User: The target is a RinA-family phage transcriptional regulator from Methylomusa anaerophila, possibly just one domain of it.

Its sequence: MAVCIKKHRLSKNTFKYVEQEIRQYKNNLKELSRLKNDIILETPEKQEGRSNSVGNSTASKAVKISMDRKIIELEKIQKAIEKTYHRLCHDKQSIMEEYWQSRYTTAGLAYKLGVDERTIRRWKQYIVYSVAAELNYL

The starting binder, a nanobody: EVQLQESGGGLVQAGGSLRLSCAASGSISSDDNMGWYRQAPGKQREVVAVIYDDDDTKYVDSVKGRFTISRDNAKNTVYLQMNSLKPEDTAVYYCNVLNINFGRREEWGKGTLVTVSS

Predicted complex (target, then binder):
Amino acid sequence: MAVCIKKHRLSKNTFKYVEQEIRQYKNNLKELSRLKNDIILETPEKQEGRSNSVGNSTASKAVKISMDRKIIELEKIQKAIEKTYHRLCHDKQSIMEEYWQSRYTTAGLAYKLGVDERTIRRWKQYIVYSVAAELNYL
Amino acid sequence: EVQLQESGGGLVQAGGSLRLSCAASGSISSDDNMGWYRQAPGKQREVVAVIYDDDDTKYVDSVKGRFTISRDNAKNTVYLQMNSLKPEDTAVYYCNVLNINFGRREEWGKGTLVTVSS
């Protein structure tokens, strides 16, 4: 019989970190796109300065992308946020779109959606915990 | 939903010019990245040019100085001006939009054929 030792709660700092990653989602996706394109569209002259002749092949560029630490980090975060978004009901999807991306206040969004502010805060918490779970912070 | 329609392809002699257009039939954001890709016979589709939300551009080396990507957000249209065309530019050209949102969707056009004769 497995014993449930404790409900896992996010520290205040971890909660804020995950919330910031959600807020930065569009910027991180743009950065991810640029990082990949910089590798794919890198000029042969710059690449050839390193001598190994296979460095410009499609397979070699795919390997460089897969090994890039920043790309790996951004893809993990981006995928967790996207998986969470796709599982949310429409009202909670609106929190991600309106509150974090369009800078609505809690009060402003409560008014727009016809709910009280406690409901908005509950939905925000649910979303942050869902993303944290996808990132294995829980 | 976004649907993309390319136009402006055709047959042109080497040294000539063509301007490709890609009109979107839905909302695209000024945040969206847009690009042109091409697929020559027997080859995989490859990126030709990309334009970012700040109008920064990137090109594959073989077209630098000859091709120019641009966008008109008011018309939901991206363009590829192709000058000094060479036979090796012969391909089906596709436009692409990466929708920058939580749903992140890539949208592709149906393609327009560009044939450059020697």

Where is the site?

Expert: It is mostly helical, running along target Tyr25 to Leu41 and the following loop, and including a patch around Ile81, Tyr85 and Met96. Numbering is sequential along each chain, with no antibody scheme. All structures and outcomes here are model predictions, and experiments might show something different. Each trial is compared with the reference, the best design so far.

User: The first trial is Arg104Lys in CDR3. The arginine packs against target Leu29 and forms a salt bridge with Glu82. What happens?

Expert: The substitution is predicted to be deleterious and is dropped. The binder cannot be placed with confidence, so new contacts are unknown. Arginine's longer reach may matter in this starting loop.

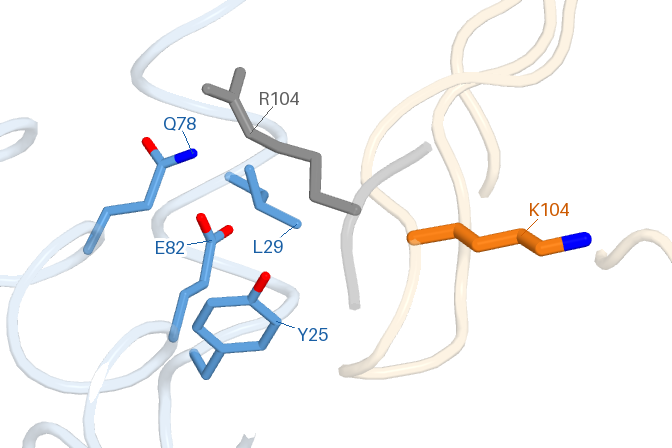
Arg104Lys near target Tyr25, Leu29, Gln78 and Glu82, with the old side chain gray, the new one orange and target residues blue. Each close-up shows one of several predicted models, with close polar atoms joined by dashes; some don't hold up in repeat predictions, and the text doesn't count them.

User: What about Asn101Ser, where the CDR3 backbone hydrogen-bonds to target Tyr25?

Expert: The modelled interface improves, making this the reference. Serine keeps the same backbone bond, so contacts do not explain the gain. A smaller side chain may suit the loop better.

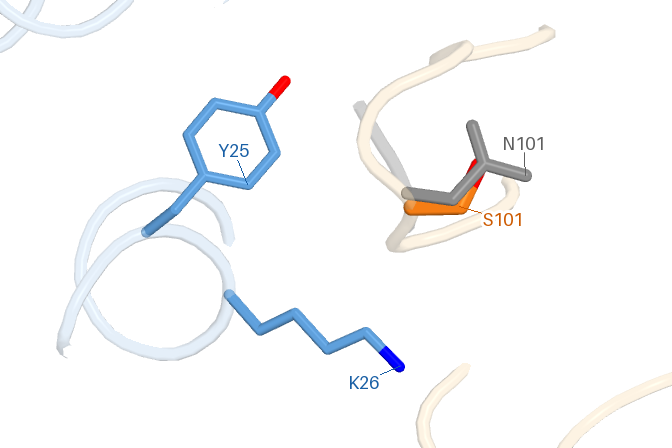
Asn101Ser beside target Tyr25 and Lys26.

User: Next come Ser101Thr and Gly103Tyr together. The serine has that backbone bond, and the glycine only grazes target Tyr85 and His86.

Expert: The pair is predicted to diminish binding sharply and is discarded. No reliable pose emerges. Both add bulk and might crowd the loop, but this trial cannot divide the blame.

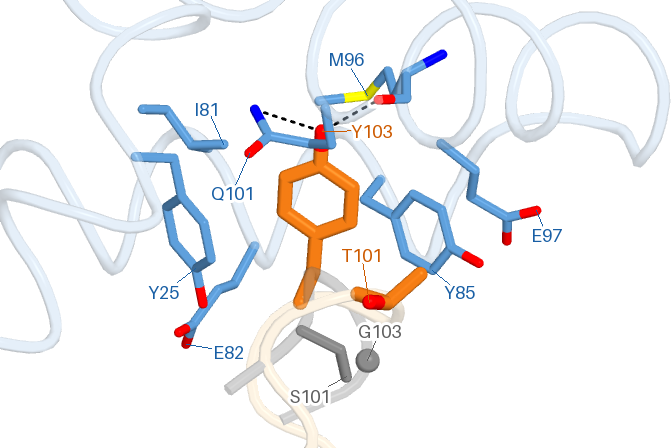
Gly103Tyr and Ser101Thr with target Tyr25, Ile81, Glu82, Tyr85, Met96, Glu97 and Gln101.

User: And Gly103Tyr alone, replacing the same lightly touching glycine?

Expert: It is expected to reduce affinity, though less than the pair, so the reference stands. The tyrosine packs against target Tyr25, Ile81, Tyr85, Met96 and Gln101, with hydrogen bonds to His86, Met96 and Gln101. However, binder Phe102 loses target Tyr25, and binder Tyr52 loses its bond to target Asn37. The new ring probably competes for a patch that Phe102 already fills. The comparison also suggests that threonine adds harm in the pair.

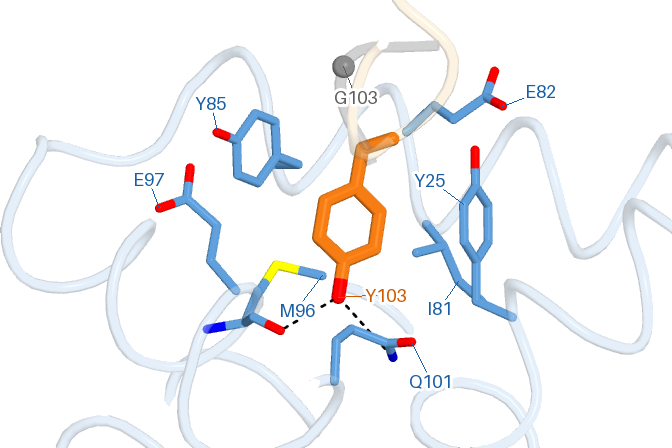
Gly103Tyr among target Tyr25, Ile81, Glu82, Tyr85, Met96, Glu97 and Gln101.

User: Leu98Glu changes a CDR3 leucine that just brushes target Ser33. How does it fare?

Expert: It is predicted to stabilize the complex and is carried forward. Glutamate hydrogen-bonds to Ser33, plausibly because a carboxylate can accept a bond from the hydroxyl, which leucine cannot.

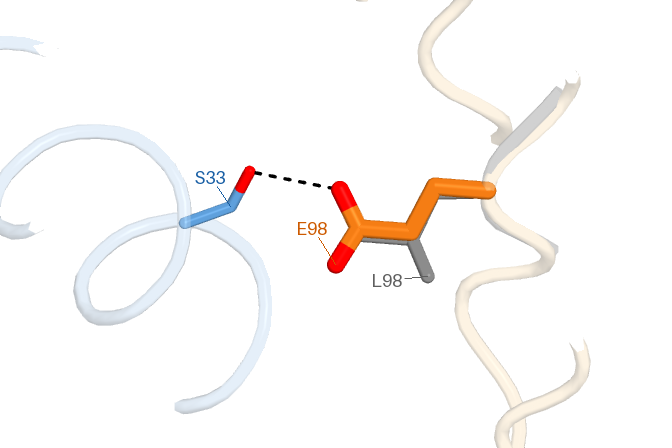
Leu98Glu next to target Ser33.

User: Now Asp56Ser with Gly103Pro. The CDR2 aspartate forms a salt bridge with target Arg34, and the glycine still skims target Tyr85 and His86.

Expert: Together they are predicted to boost binding, and both enter the reference. Ser56 hydrogen-bonds to Arg34, while Pro103 packs against Tyr85. Binder Lys58 gains packing on target Leu41 and binder Arg104 a backbone bond to target Tyr25, although binder Asp31 and Asn33 lose polar contacts with target Lys26 and Ser33, respectively. Proline may stiffen the loop without tyrosine's bulk, but this trial alone credits neither substitution.

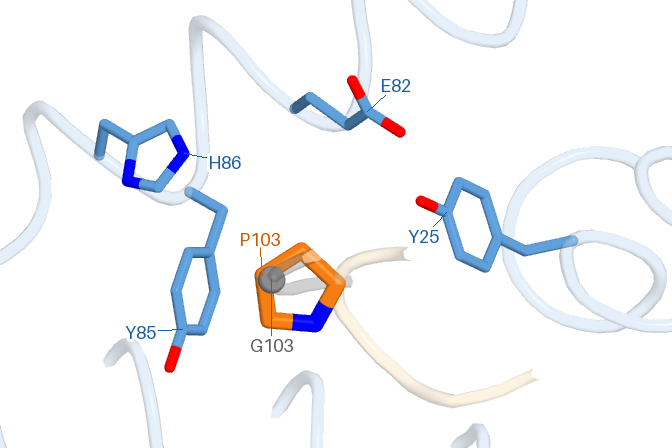
Gly103Pro near target Tyr25, Glu82, Tyr85 and His86.

User: What does Ser56Asp do, reverting the serine that hydrogen-bonds to target Arg34?

Expert: It is predicted to be neutral, so serine stays. The salt bridge returns, and binder Lys58 loses its packing on target Leu41. Either polar residue seems adequate, which points to Pro103 as the source of the previous gain.

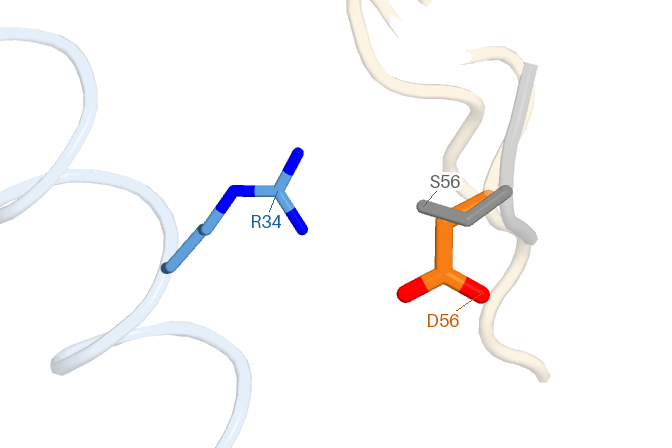
Ser56Asp beside target Arg34.

User: Tyr59Leu alters a CDR2 residue that hardly touches target Leu41. What follows?

Expert: Predicted binding is essentially unchanged, and the reference is kept. Leucine makes equally little contact, while binder Val47 loses packing on target Ile40. The aromatic ring appears to contribute little.

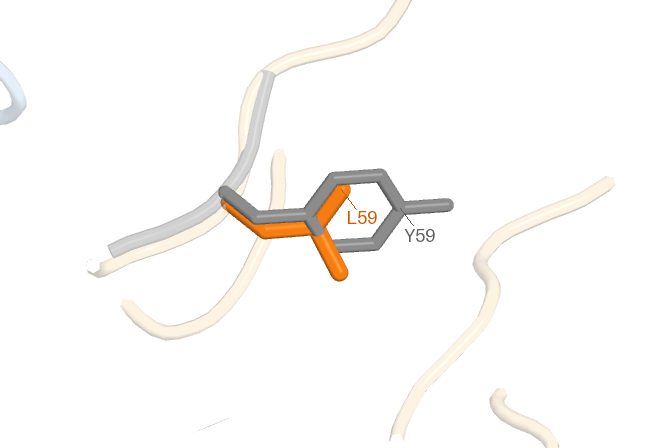
Tyr59Leu, with no target residue close enough to be drawn.

User: Arg104Lys comes up again. The arginine now packs on target Leu29 and bonds through its backbone to target Tyr25.

Expert: This time it is predicted to be neutral, and arginine is retained. Lysine preserves both contacts. The salt bridge to target Glu82 is already absent from this reference, which may be why arginine's reach matters less. The same substitution can behave differently once its neighbours change.

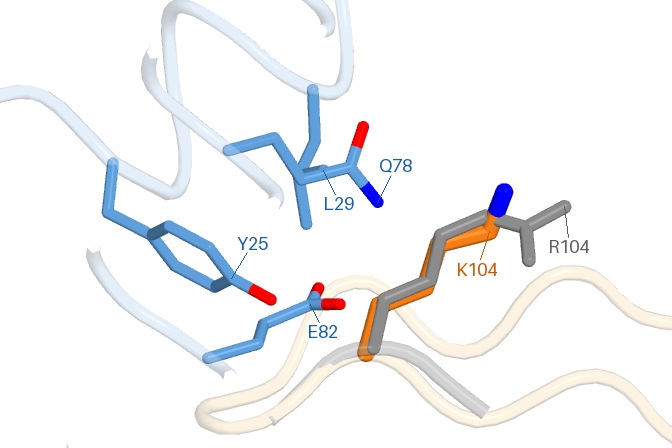
Arg104Lys with target Tyr25, Leu29, Gln78 and Glu82.

User: What about Val50Thr plus Asp53Ser in CDR2? The valine grazes target Asn37 and Leu41. The aspartate packs on target Lys30 and forms salt bridges with it and Arg34.

Expert: The modelled interface deteriorates severely, and neither is kept. Thr50 gains a hydrogen bond to Asn37, but Ser53 has no lasting contact. Removing a negative charge between two positive side chains is the likely cost, though the substitutions are not tested separately.

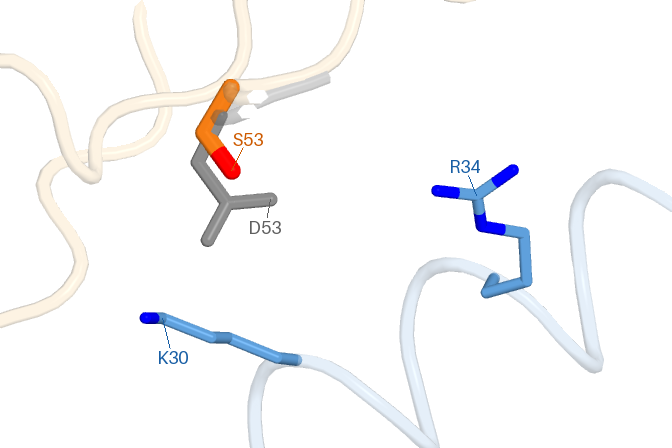
Asp53Ser near target Lys30 and Arg34.

User: Tyr52Arg replaces a CDR2 tyrosine that packs against target Arg34 and hydrogen-bonds to Asn37. What is the result?

Expert: It is expected to reduce affinity greatly and is set aside. The prediction settles on no trustworthy pose. Losing the ring probably hurts, and a positive charge beside Arg34 could add repulsion.

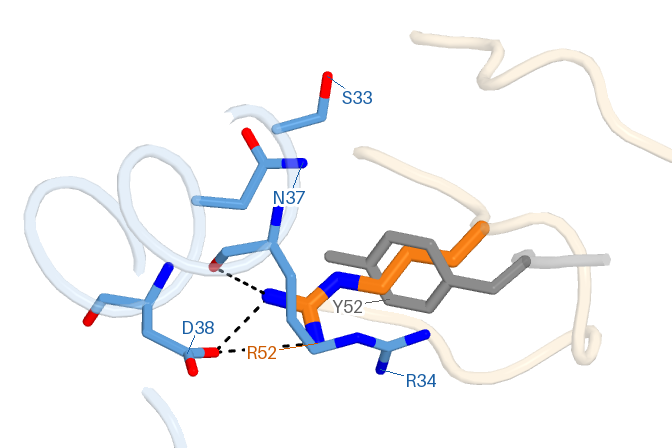
Tyr52Arg facing target Ser33, Arg34, Asn37 and Asp38.

User: And Tyr52Ser, at that same contact with target Arg34 and Asn37?

Expert: It is predicted to destabilize the complex strongly, so tyrosine remains. Serine makes no steady contact, and binder Asp53, Asp54 and Ser56 all lose their bonds to Arg34. New contacts from binder Asp31 and Val50 do not compensate. Since an uncharged replacement also fares badly, the ring itself seems important, perhaps holding Arg34 in place for its polar partners.

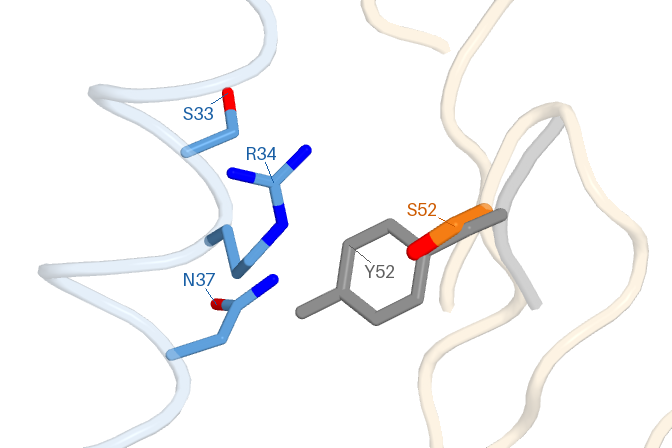
Tyr52Ser facing target Ser33, Arg34 and Asn37.

User: Next is Tyr59Asn with Arg104Ile. The tyrosine skims target Leu41, while the arginine has its Leu29 packing and backbone bond to Tyr25 on the target.

Expert: The combination is predicted to be deleterious and is not adopted. Both positions keep their contacts, and binder Asn33 regains its bond to target Ser33, so contacts offer no explanation. Losing the long, positive side chain at 104 is one possibility, but neither substitution is isolated.

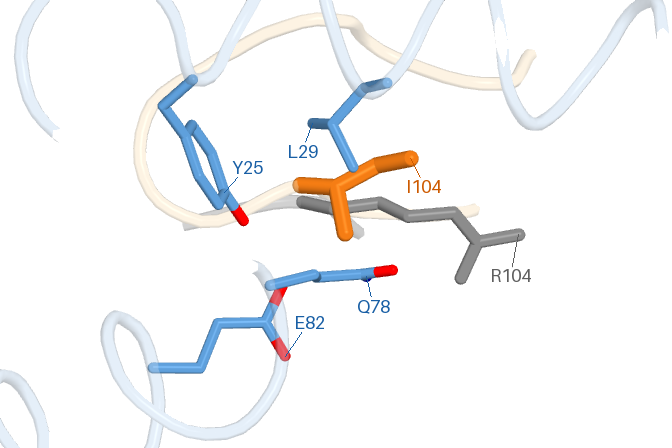
Arg104Ile near target Tyr25, Leu29, Gln78 and Glu82.

User: Tyr59Gly removes the side chain from that faint contact with target Leu41. What happens?

Expert: The modelled interface neither improves nor deteriorates appreciably, leaving the reference as it is. Glycine remains in marginal contact. This side chain seems dispensable, which casts more suspicion on Ile104 in the previous pair.

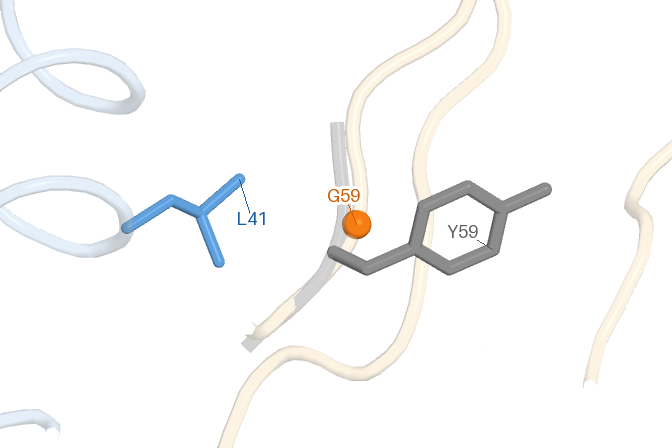
Tyr59Gly near target Leu41.

User: How about Glu106Gly, at a CDR3 residue with no steady target contact?

Expert: It is predicted to diminish binding greatly and is rejected. Glycine makes no steady contact either, but the interface shifts. Binder Asp31 and Asp53 lose packing on target Lys30, and binder Val60 on target Leu41, despite gains that include binder Arg104 bridging to target Glu82. Glutamate may support the shape of CDR3, which a flexible glycine could loosen.

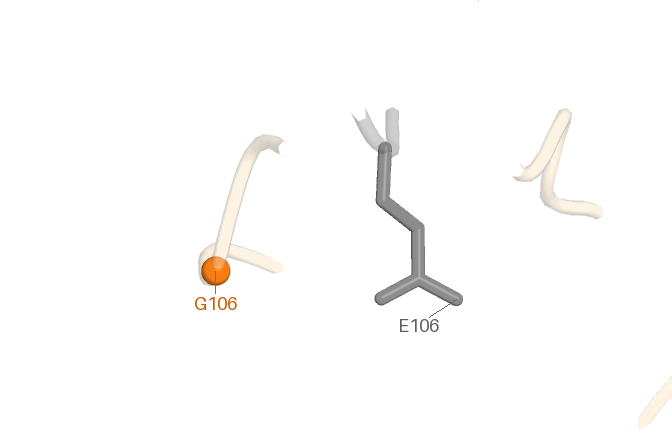
Glu106Gly, with the old binder laid onto the new pose and no target residue close enough to be drawn.

User: Phe102Met changes the CDR3 residue packed against target Tyr25, Ile81, Tyr85, Met96 and Gln101. How does that go?

Expert: It is expected to enhance affinity and becomes the reference. Methionine keeps the first four contacts and trades Gln101 for Glu97, while binder Asp31 recovers its salt bridge with target Lys26. A flexible hydrophobic chain may fit this patch more closely than a rigid ring.

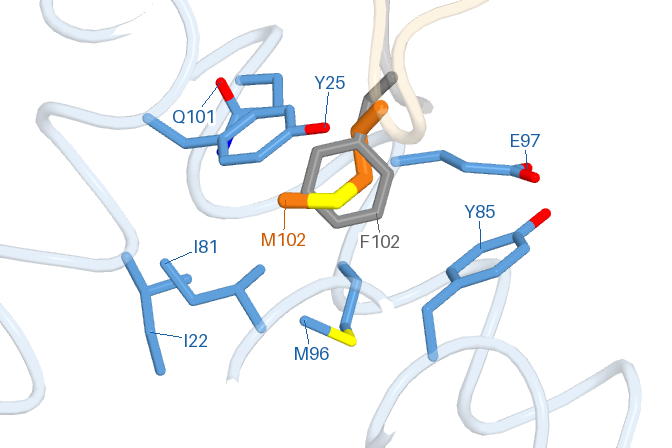
Phe102Met among target Ile22, Tyr25, Ile81, Tyr85, Met96, Glu97 and Gln101.

User: And Tyr59Phe, where the tyrosine still only brushes target Leu41?

Expert: The substitution is predicted to be neutral and is not carried forward. Phenylalanine touches just as lightly, so the hydroxyl appears unimportant.

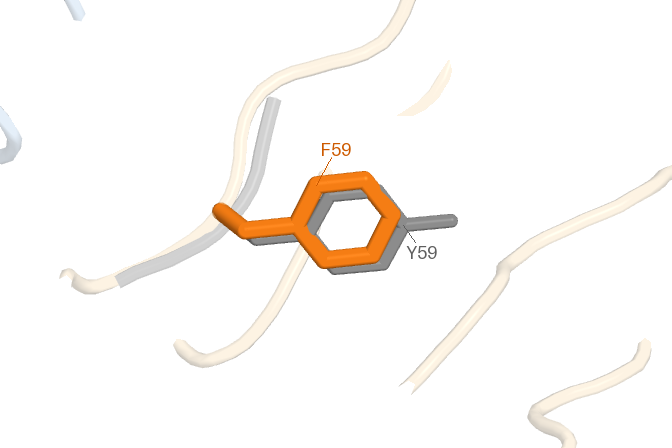
Tyr59Phe, with no target residue near enough to be shown.

User: Which design is best overall?

Expert: The one carrying Asp56Ser, Leu98Glu, Asn101Ser, Phe102Met and Gly103Pro. It is predicted to bind far better than the start, with a confidently modelled interface.

Its sequence: EVQLQESGGGLVQAGGSLRLSCAASGSISSDDNMGWYRQAPGKQREVVAVIYDDDSTKYVDSVKGRFTISRDNAKNTVYLQMNSLKPEDTAVYYCNVENISMPRREEWGKGTLVTVSS

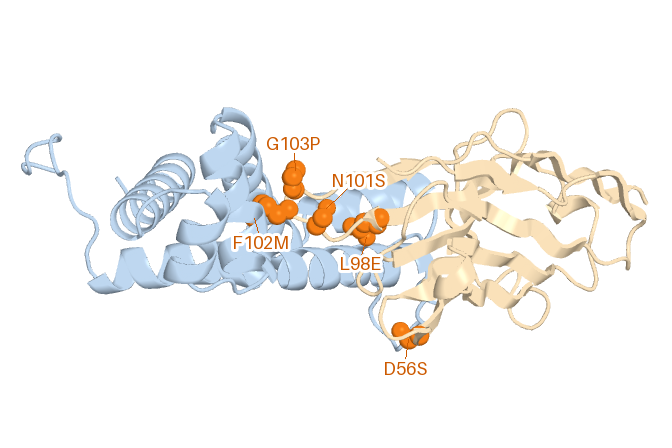
The whole final complex, with the target pale blue, the binder pale orange and side chains that differ from the start as orange spheres.

User: What does this target want from a binder?

Expert: The predictions favor acidic side chains facing target Lys26, Lys30 and Arg34, supplied by binder Asp31, Asp53 and Asp54, with Tyr52 lying against target Arg34 and bonding to Asn37. Nearby, binder Lys58 pairs with target Asp38, and binder Val47 and Val60 pack on target Leu41, though these are not varied.

In CDR3, they favor a hydrogen-bond acceptor at 98 for target Ser33, a small serine at 101, a flexible hydrophobic residue at 102 for the target's Tyr25, Ile81, Tyr85 and Met96 patch, and proline at 103. Binder Ile100, also unvaried, packs along target Lys26, Leu29 and Lys30. Position 104 takes arginine or, in the remodelled loop, lysine. Position 56 accepts serine or aspartate, and 59 is permissive.

The predictions argue against replacing binder Tyr52, putting a large ring at 103 or placing glycine at 106. Less certainly, they also disfavor removing the charge at 53 and using branched side chains at 101 or 104.